# Substitutions in a helical minibinder against bacterioferritin

This site on bacterioferritin, an iron-storage protein, here from Bacillota, poses a problem of mixed chemistry. Its helices present a greasy, leucine-rich surface right beside polar and charged side chains. A binder has to cover the hydrocarbon without stripping those neighbours of water and leaving them unpaired.

Target sequence: MDQEDLIRRLNWFYSLEMNQVELYKVQSKQFKDHYAGQVFERVAAIEQSHVDNVAARITSLGAKPTLLGEVVSPILGMSLGNLMSLTGLERTLQLNMELERKAMSDYKKLIEDLVAGGEDPGGDLCSQLKDNFVDEHLHTALFDTLRENLMEDKIETL

Starting binder, 68 residues: NERIEELKAALAGAELFLYFFFGLSPDGNDKPEDEESDESNEFGRELLEELEELVEKAIKRIEEEEAQ

Modelled complex:
């Protein structure tokens, strides 16, 4: 993988993670009286750390972090988050779970492509991407568990 | 109506989010890398349809309030 391709791939994550931060921040406010609101706030902070480490990597390669096409802004995540209030907590958790699952898949693919291109799988870049991948996996599982708990509670109280 | 315009703008933003991050195409064209993400595309499209319906209902409610 050449450096321009790597920068483009990293800007994808920069864009995705920034939108996740804004989406989860909106959700944390919407559900501030529910345990899930605390979870959204904590996950947003972790996604911000991903934004920061991806941006730092892009900068270390001599480039400037950019949102893809400058059409993809954090406003998109905020817009979606605002409309999700019309759907409720269960659908919000489902959206978050699917988004984290996609991020996880995308990190895995980037790591595989880098290693296939000769990048050291134990090097600093791959280790950073693996840490971000693990976080996305943890978030996926956490959102899935929260969603299951809601469905169990519905069954027990009906 | 300013409230109606705000809802339409939010729907447009949500649509772009879903198109961009879930691999949706406005005209339904397939992407080569998206064949393993067909379930993700389906989720995004179903959610968008749901949001369109909810926004349409909200707009109708606003229009009914303004007619009073």
């Amino acid at each position: 993988m050449d450096q321009e391709d790597l920068i483009r791939r990293l800007n994808w994550f920069y864009s995705l993670e920034m939108n996740q931060v804004e989406l989860y921040k909106v959700q944390s406010k919407q559900f501030k009286d529910h345990y899930a609101g605390q979870v959204f706030e904590r996950v947003a902070a972790i996604e911000q750390s991903h934004v920061d480490n991806v941006a730092a990597r892009i900068t270390s390669l001599g480039a400037k972090p950019t949102l893809l096409g400058e059409v993809v802004s954090p406003i998109l995540g905020m817009s979606l988050g605002n409309l999700m209030s019309l759907t409720g907590l269960e659908r919000t958790l489902q959206l978050n779970m699917e988004l984290e699952r996609k991020a996880m898949s995308d990190y895995k693919k980037l790591i595989e492509d880098l290693v296939a291109g000769g990048e050291d799988p134990g090097g600093d870049l791959c280790s950073q991407l693996k840490d971000n991948f693990v976080d996305e996996h943890l978030h996926t599982a956490l959102f899935d568990t929260l969603r299951e708990n809601l469905m169990e509670d519905k069954i027990e109280t009906l | 109506n300013e409230r109606i315009e705000e809802l339409k703008a939010a729907l447009a933003g949500a649509e772009l989010f879903l198109y961009f991050f879930f691999g949706l195409s406005p005209d339904g064209n397939d992407k080569p890398e998206d064949e393993e993400s067909d379930e993700s595309n389906e989720f995004g499209r179903e959610l968008l349809e749901e949001l369109e319906e909810l926004v349409e209902k909200a707009i109708k409610r606003i229009e009914e309030e303004e007619a009073q």

The binder meets the site with two helices. Each trial is compared with the incumbent, the best design so far. All structures and binding outcomes here are computed, and none is measured.

## Trial 1: Phe22His

Binder Phe22, in helix 1, rests against target Leu95, Glu98 and Leu99. Applied to the starting design, Phe22His is predicted to disfavor binding. Histidine keeps Glu98 and Leu99 but loses Leu95, so the smaller, more polar ring probably covers this patch less well. Phe22 stays.

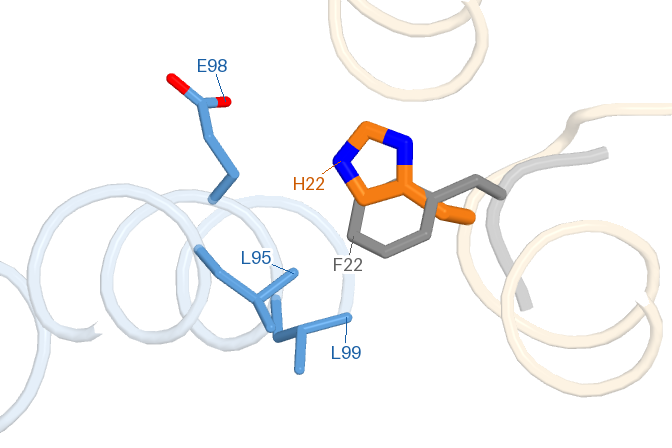
Phe22His beside target Leu95, Glu98 and Leu99, with the old side chain gray, the new one orange and target residues blue. These views use one predicted model apiece and draw its polar contacts as dashes; the description keeps to bonds found in a majority of the models.

## Trial 2: Ala10Asn

Binder Ala10, earlier in helix 1, touches target Leu83. With asparagine in place, the target is expected to be engaged better than by the incumbent. Asn10 retains Leu83 and reaches target Ser79, suggesting that a longer, polar side chain suits this border of the hydrophobic surface. Ala10Asn is carried forward.

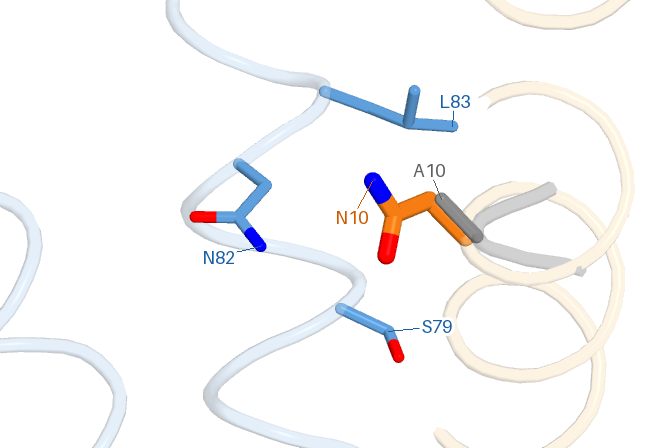
Ala10Asn with target Ser79, Asn82 and Leu83.

## Trial 3: Leu11Phe

Next door, binder Leu11 also contacts target Leu83. Predicted affinity for the Leu11Phe variant stays about the same. The ring finds only that same partner, so its extra bulk apparently buys nothing. Leu11 is retained.

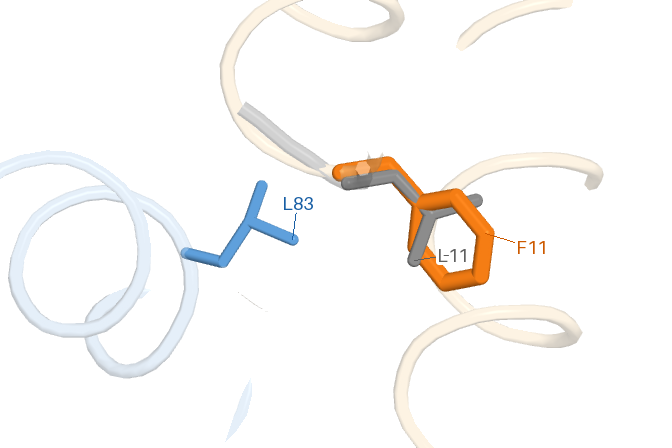
Leu11Phe beside target Leu83.

## Trial 4: Leu47Asp

Binder Leu47, in helix 2, lies against target Met84 and Arg91. The computed verdict on Leu47Asp is an impaired binder. Aspartate forms a salt bridge with Arg91 and touches target Leu95, but loses Met84 and sits near the like charge of target Glu98. Binder Phe22, Phe43 and Leu51 lose target Leu95, Gln94 and Met84, respectively, though other contacts appear. Repulsion and poorer nonpolar packing probably outweigh the ion pair, and Leu47 stays.

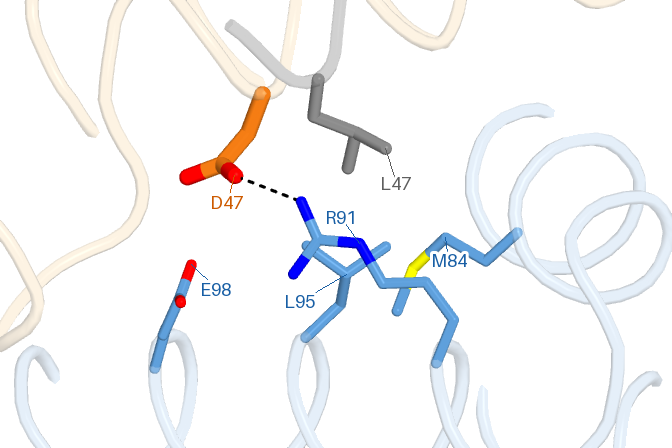
Leu47Asp among target Met84, Arg91, Leu95 and Glu98.

## Trial 5: Leu54Phe

Farther along helix 2, binder Leu54 meets target Leu86. The modelled consequence of Leu54Phe is that binding worsens. Phenylalanine still meets Leu86, so the contacts do not explain the loss. The incumbent keeps its leucine.

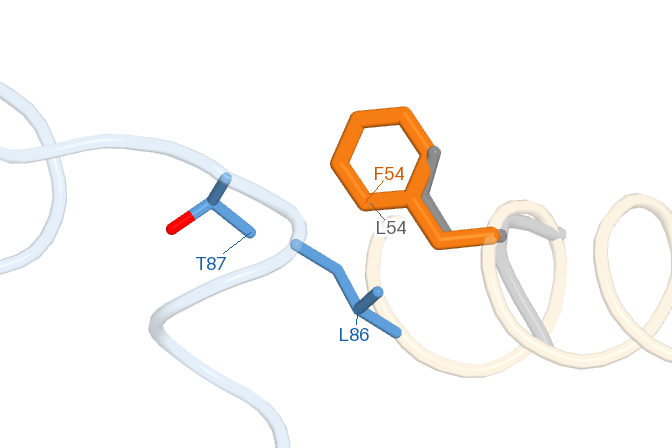
Leu54Phe with target Leu86 and Thr87.

## Trial 6: Phe21Val

Binder Phe21, in helix 1, covers target Trp12, Ser15, Leu16 and Asn19. Applied to the incumbent, Phe21Val is predicted to be binding-neutral. Valine instead contacts target Leu99 and Lys102, with a backbone hydrogen bond to the lysine. Binder Phe20 takes over target Ser15 and Leu16, and binder Leu24 reaches Trp12, which may compensate for the missing ring. The substitution is not kept.

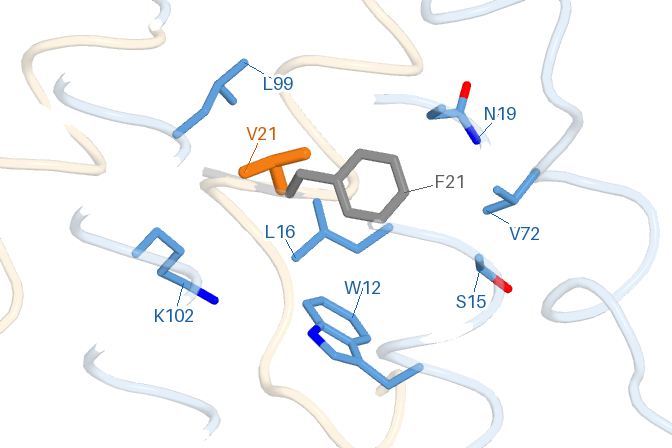
Phe21Val with target Trp12, Ser15, Leu16, Asn19, Leu99 and Lys102.

## Trial 7: Phe20Met + Phe43Thr

Binder Phe20, in helix 1, touches target Val71 and Val72, while binder Phe43, in helix 2, spans target Gln94, Leu95 and Glu98. With both substitutions in place, predicted engagement is worse than the incumbent's.

Met20 contacts target Leu16 and Val72, and Thr43 keeps only Glu98. Among other shifts, binder Phe22 also lets go of Leu95. Uncovering that leucine is a plausible cause, but the two substitutions cannot be separated here. Neither is kept.

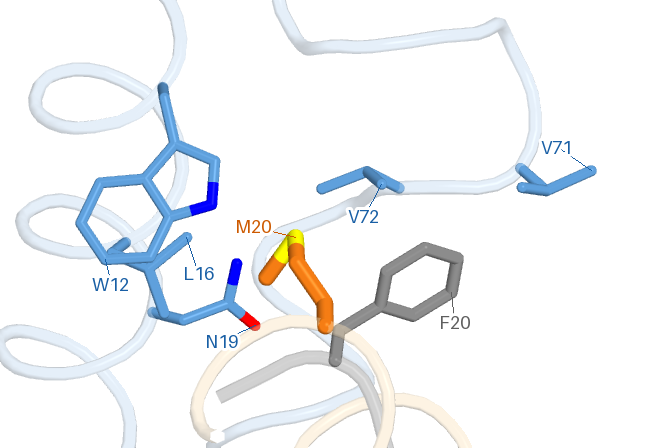
Phe20Met with target Trp12, Leu16, Asn19, Val71 and Val72.

## Trial 8: Phe43Val + Glu50Asn

In helix 2, binder Phe43 covers target Gln94, Leu95 and Glu98, and binder Glu50 forms a salt bridge with target Arg91. Predicted affinity for the double variant goes down sharply.

Val43 reaches only Glu98, and Asn50 has no lasting partner. Binder Phe22 loses Leu95 and Glu98, and binder Leu47 loses target Met84, while new contacts gather at target Lys102. Losing ring and ion pair together probably loosens this region, though the share of each is unknown. The incumbent stands.

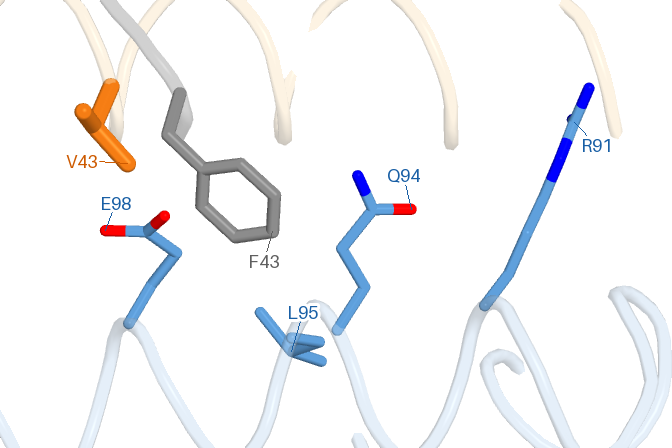
Phe43Val with target Arg91, Gln94, Leu95 and Glu98.

## Trial 9: Asn10Glu + Phe20Gln

In helix 1, binder Asn10 contacts target Ser79 and Leu83, and binder Phe20 contacts target Val71 and Val72. For this pair of substitutions, the computed verdict is impaired binding. Glu10 keeps Leu83 and trades Ser79 for a hydrogen bond to target Asn82, while Gln20 retains only Val71. An amide may be a poor partner for the valines, but either change could be responsible. Both are dropped.

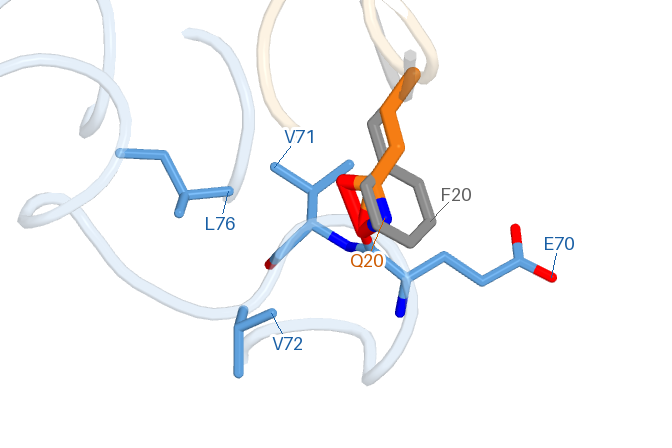
Phe20Gln near target Glu70, Val71, Val72 and Leu76.

## Trial 10: Phe21Ala + Asp38Ala

Binder Phe21 lies over target Trp12, Ser15, Leu16 and Asn19, whereas binder Asp38, in helix 2, has no persistent target contact. When both become alanine, modelled binding improves.

Ala21 only grazes the target, and Ala38 stays clear of it. Binder Phe17 gains target Leu16 while losing Gly77, and binder Phe20 gains target Ser15 and Leu16. Removing the ring may let its neighbours settle, although valine allows a similar shift without benefit. Ala38 could also help by stabilizing its helix or reducing the binder's negative charge. Neither earns the credit alone, and both are carried forward.

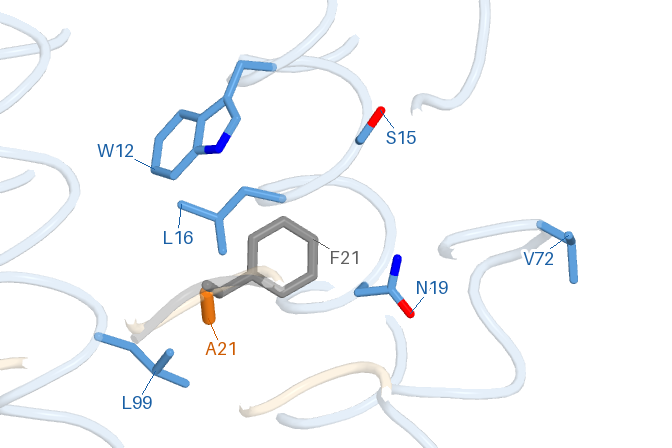
Phe21Ala with target Trp12, Ser15, Leu16, Asn19, Val72 and Leu99.

## Trial 11: Ser25Ala

Binder Ser25 sits in the loop between the helices, without a regular partner on the target. Applied to the new incumbent, Ser25Ala is expected to be binding-neutral. Alanine finds no partner either, which probably explains the indifference. Ser25 stays.

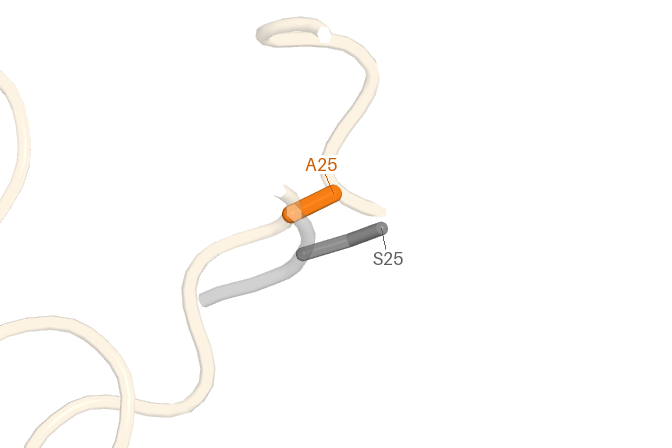
Ser25Ala, with no target residue close enough to be drawn.

## Trial 12: Leu47Asp

In the present incumbent, binder Leu47 contacts target Met84 and Leu95. With aspartate in place, the target is predicted to be engaged far worse. Asp47 again pairs with target Arg91 and touches Leu95, but gives up Met84 and approaches target Glu98. Farther off, binder Asp34 loses its salt bridge to target Lys109, and binder Glu36 its hydrogen bond to target Ser105. A penalty in both backgrounds suggests that a carboxylate is mismatched here, and Leu47 remains.

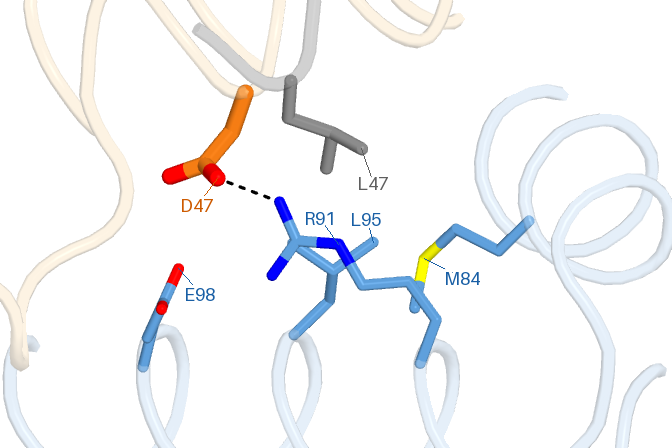
Leu47Asp with target Met84, Arg91, Leu95 and Glu98.

## Trial 13: Phe20Leu

Binder Phe20 now leans on target Trp12, Ser15, Leu16 and Val71. Predicted affinity for the Phe20Leu variant is essentially unchanged. Leucine merely brushes target Trp12 and Val72, so the contacts do not account for the tolerance, and the ring may contribute less than it appears to. Phe20 is retained.

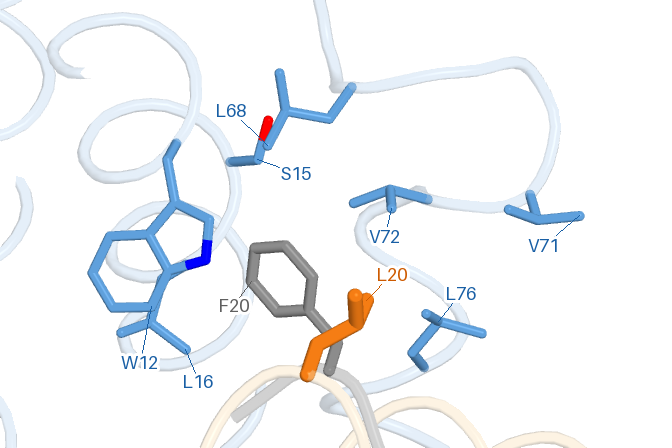
Phe20Leu with target Trp12, Ser15, Leu16, Val71 and Val72.

## Trial 14: Asn10Asp

Binder Asn10 sits against target Ser79 and Leu83. The computed verdict on Asn10Asp is an equivalent binder. Aspartate keeps both, hydrogen-bonds to Ser79 and adds target Asn82. The cost of partly desolvating a charge may cancel these gains. Asn10 stays.

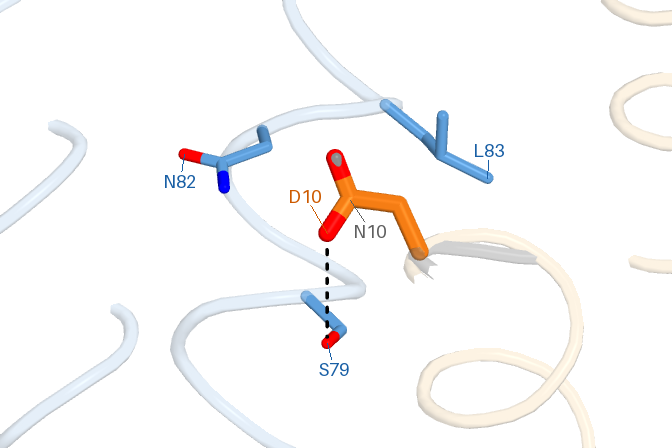
Asn10Asp beside target Ser79, Asn82 and Leu83.

## Trial 15: Phe17Tyr

Binder Phe17, in helix 1, nestles among target Leu16, Asn19, Leu76, Leu80 and Leu99. When it becomes tyrosine, modelled binding holds. Tyr17 exchanges target Leu16 for Leu23 and Gly77, and binder Asp34 loses its bridge to target Lys109. The ring seems to do much the same job with a hydroxyl attached, and Phe17 is kept.

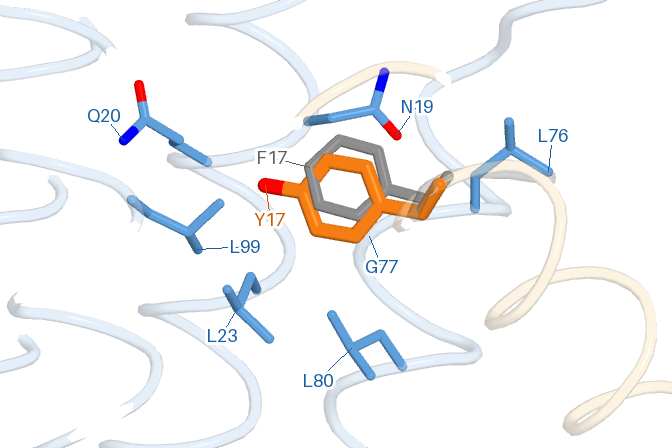
Phe17Tyr among target Asn19, Leu23, Leu76, Gly77, Leu80 and Leu99.

## Trial 16: Ser40Phe

Binder Ser40, in helix 2, makes only glancing contact with target Lys102. Applied to the incumbent, Ser40Phe is predicted to favor binding. The ring lies against target Arg101 and Lys102, and binder Ala21 gains a backbone hydrogen bond to that lysine, although binder Asp34 parts from target Lys109. Arginine and lysine have long aliphatic stems, which probably give the ring a surface that serine can hardly reach. Ser40Phe is carried forward.

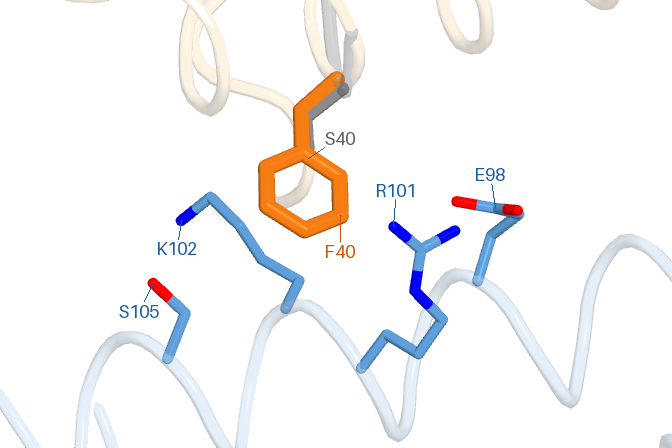
Ser40Phe with target Glu98, Arg101, Lys102 and Ser105.

## Trial 17: Phe43Glu

Binder Phe43 still spans target Gln94, Leu95 and Glu98. With glutamate in its place, computed engagement is worse than the incumbent's. Glu43 forms a salt bridge with target Arg101 but brings its charge close to Glu98. Binder Phe22 loses Leu95, and binder Leu47 and Leu51 both lose target Met84. This single substitution suggests that the ring supports the packing around it. Phe43 stays.

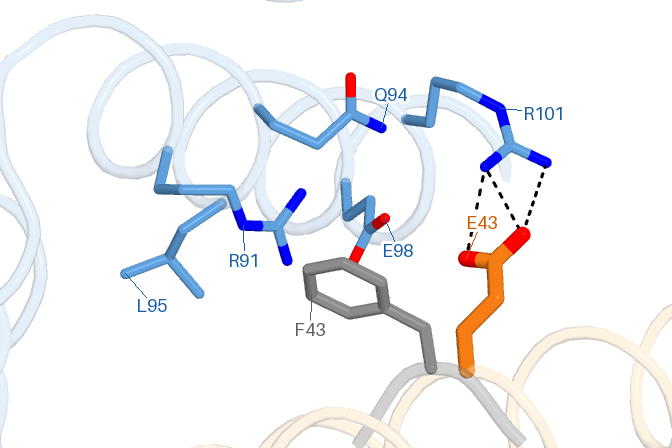
Phe43Glu with target Arg91, Gln94, Leu95, Glu98 and Arg101.

## Ala10Asn + Phe21Ala + Asp38Ala + Ser40Phe

The best design overall is the incumbent from trial 16. It is predicted to bind far better than the start, and its interface is modelled with confidence.

Final sequence: NERIEELKANLAGAELFLYFAFGLSPDGNDKPEDEESAEFNEFGRELLEELEELVEKAIKRIEEEEAQ

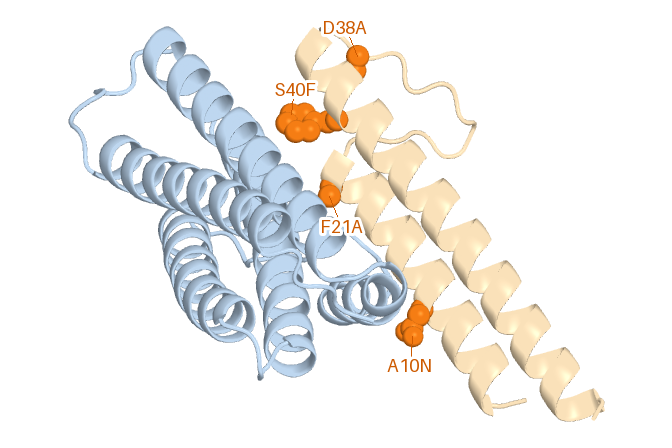
The final complex, with the target pale blue, the binder pale orange and side chains that differ from the start as orange spheres.

## What this target wants from a binder

The predictions favor a continuous nonpolar core. Binder Phe22, Phe43 and Leu47 converge on target Leu95, and every variant that replaces one of them fares worse. Binder Phe17 sits among the leucines around target Leu80, where tyrosine also serves. Binder Leu11, Leu51 and Val55 surround target Leu83, though the latter two are untested.

At the margins, the predictions favor asparagine or aspartate at binder position 10, beside target Ser79, and phenylalanine at 40, against target Arg101 and Lys102. Binder Glu50 pairs with target Arg91, but its contribution is never isolated. Binder position 20 tolerates leucine, and 21 needs no ring, with alanine there favored in combination with Ala38.

The predictions argue against histidine at binder position 22, phenylalanine at 54 and, especially, acids at 43 or 47. Each of those acids gains a salt bridge, yet sits near target Glu98, gives up hydrophobic packing and lowers predicted affinity.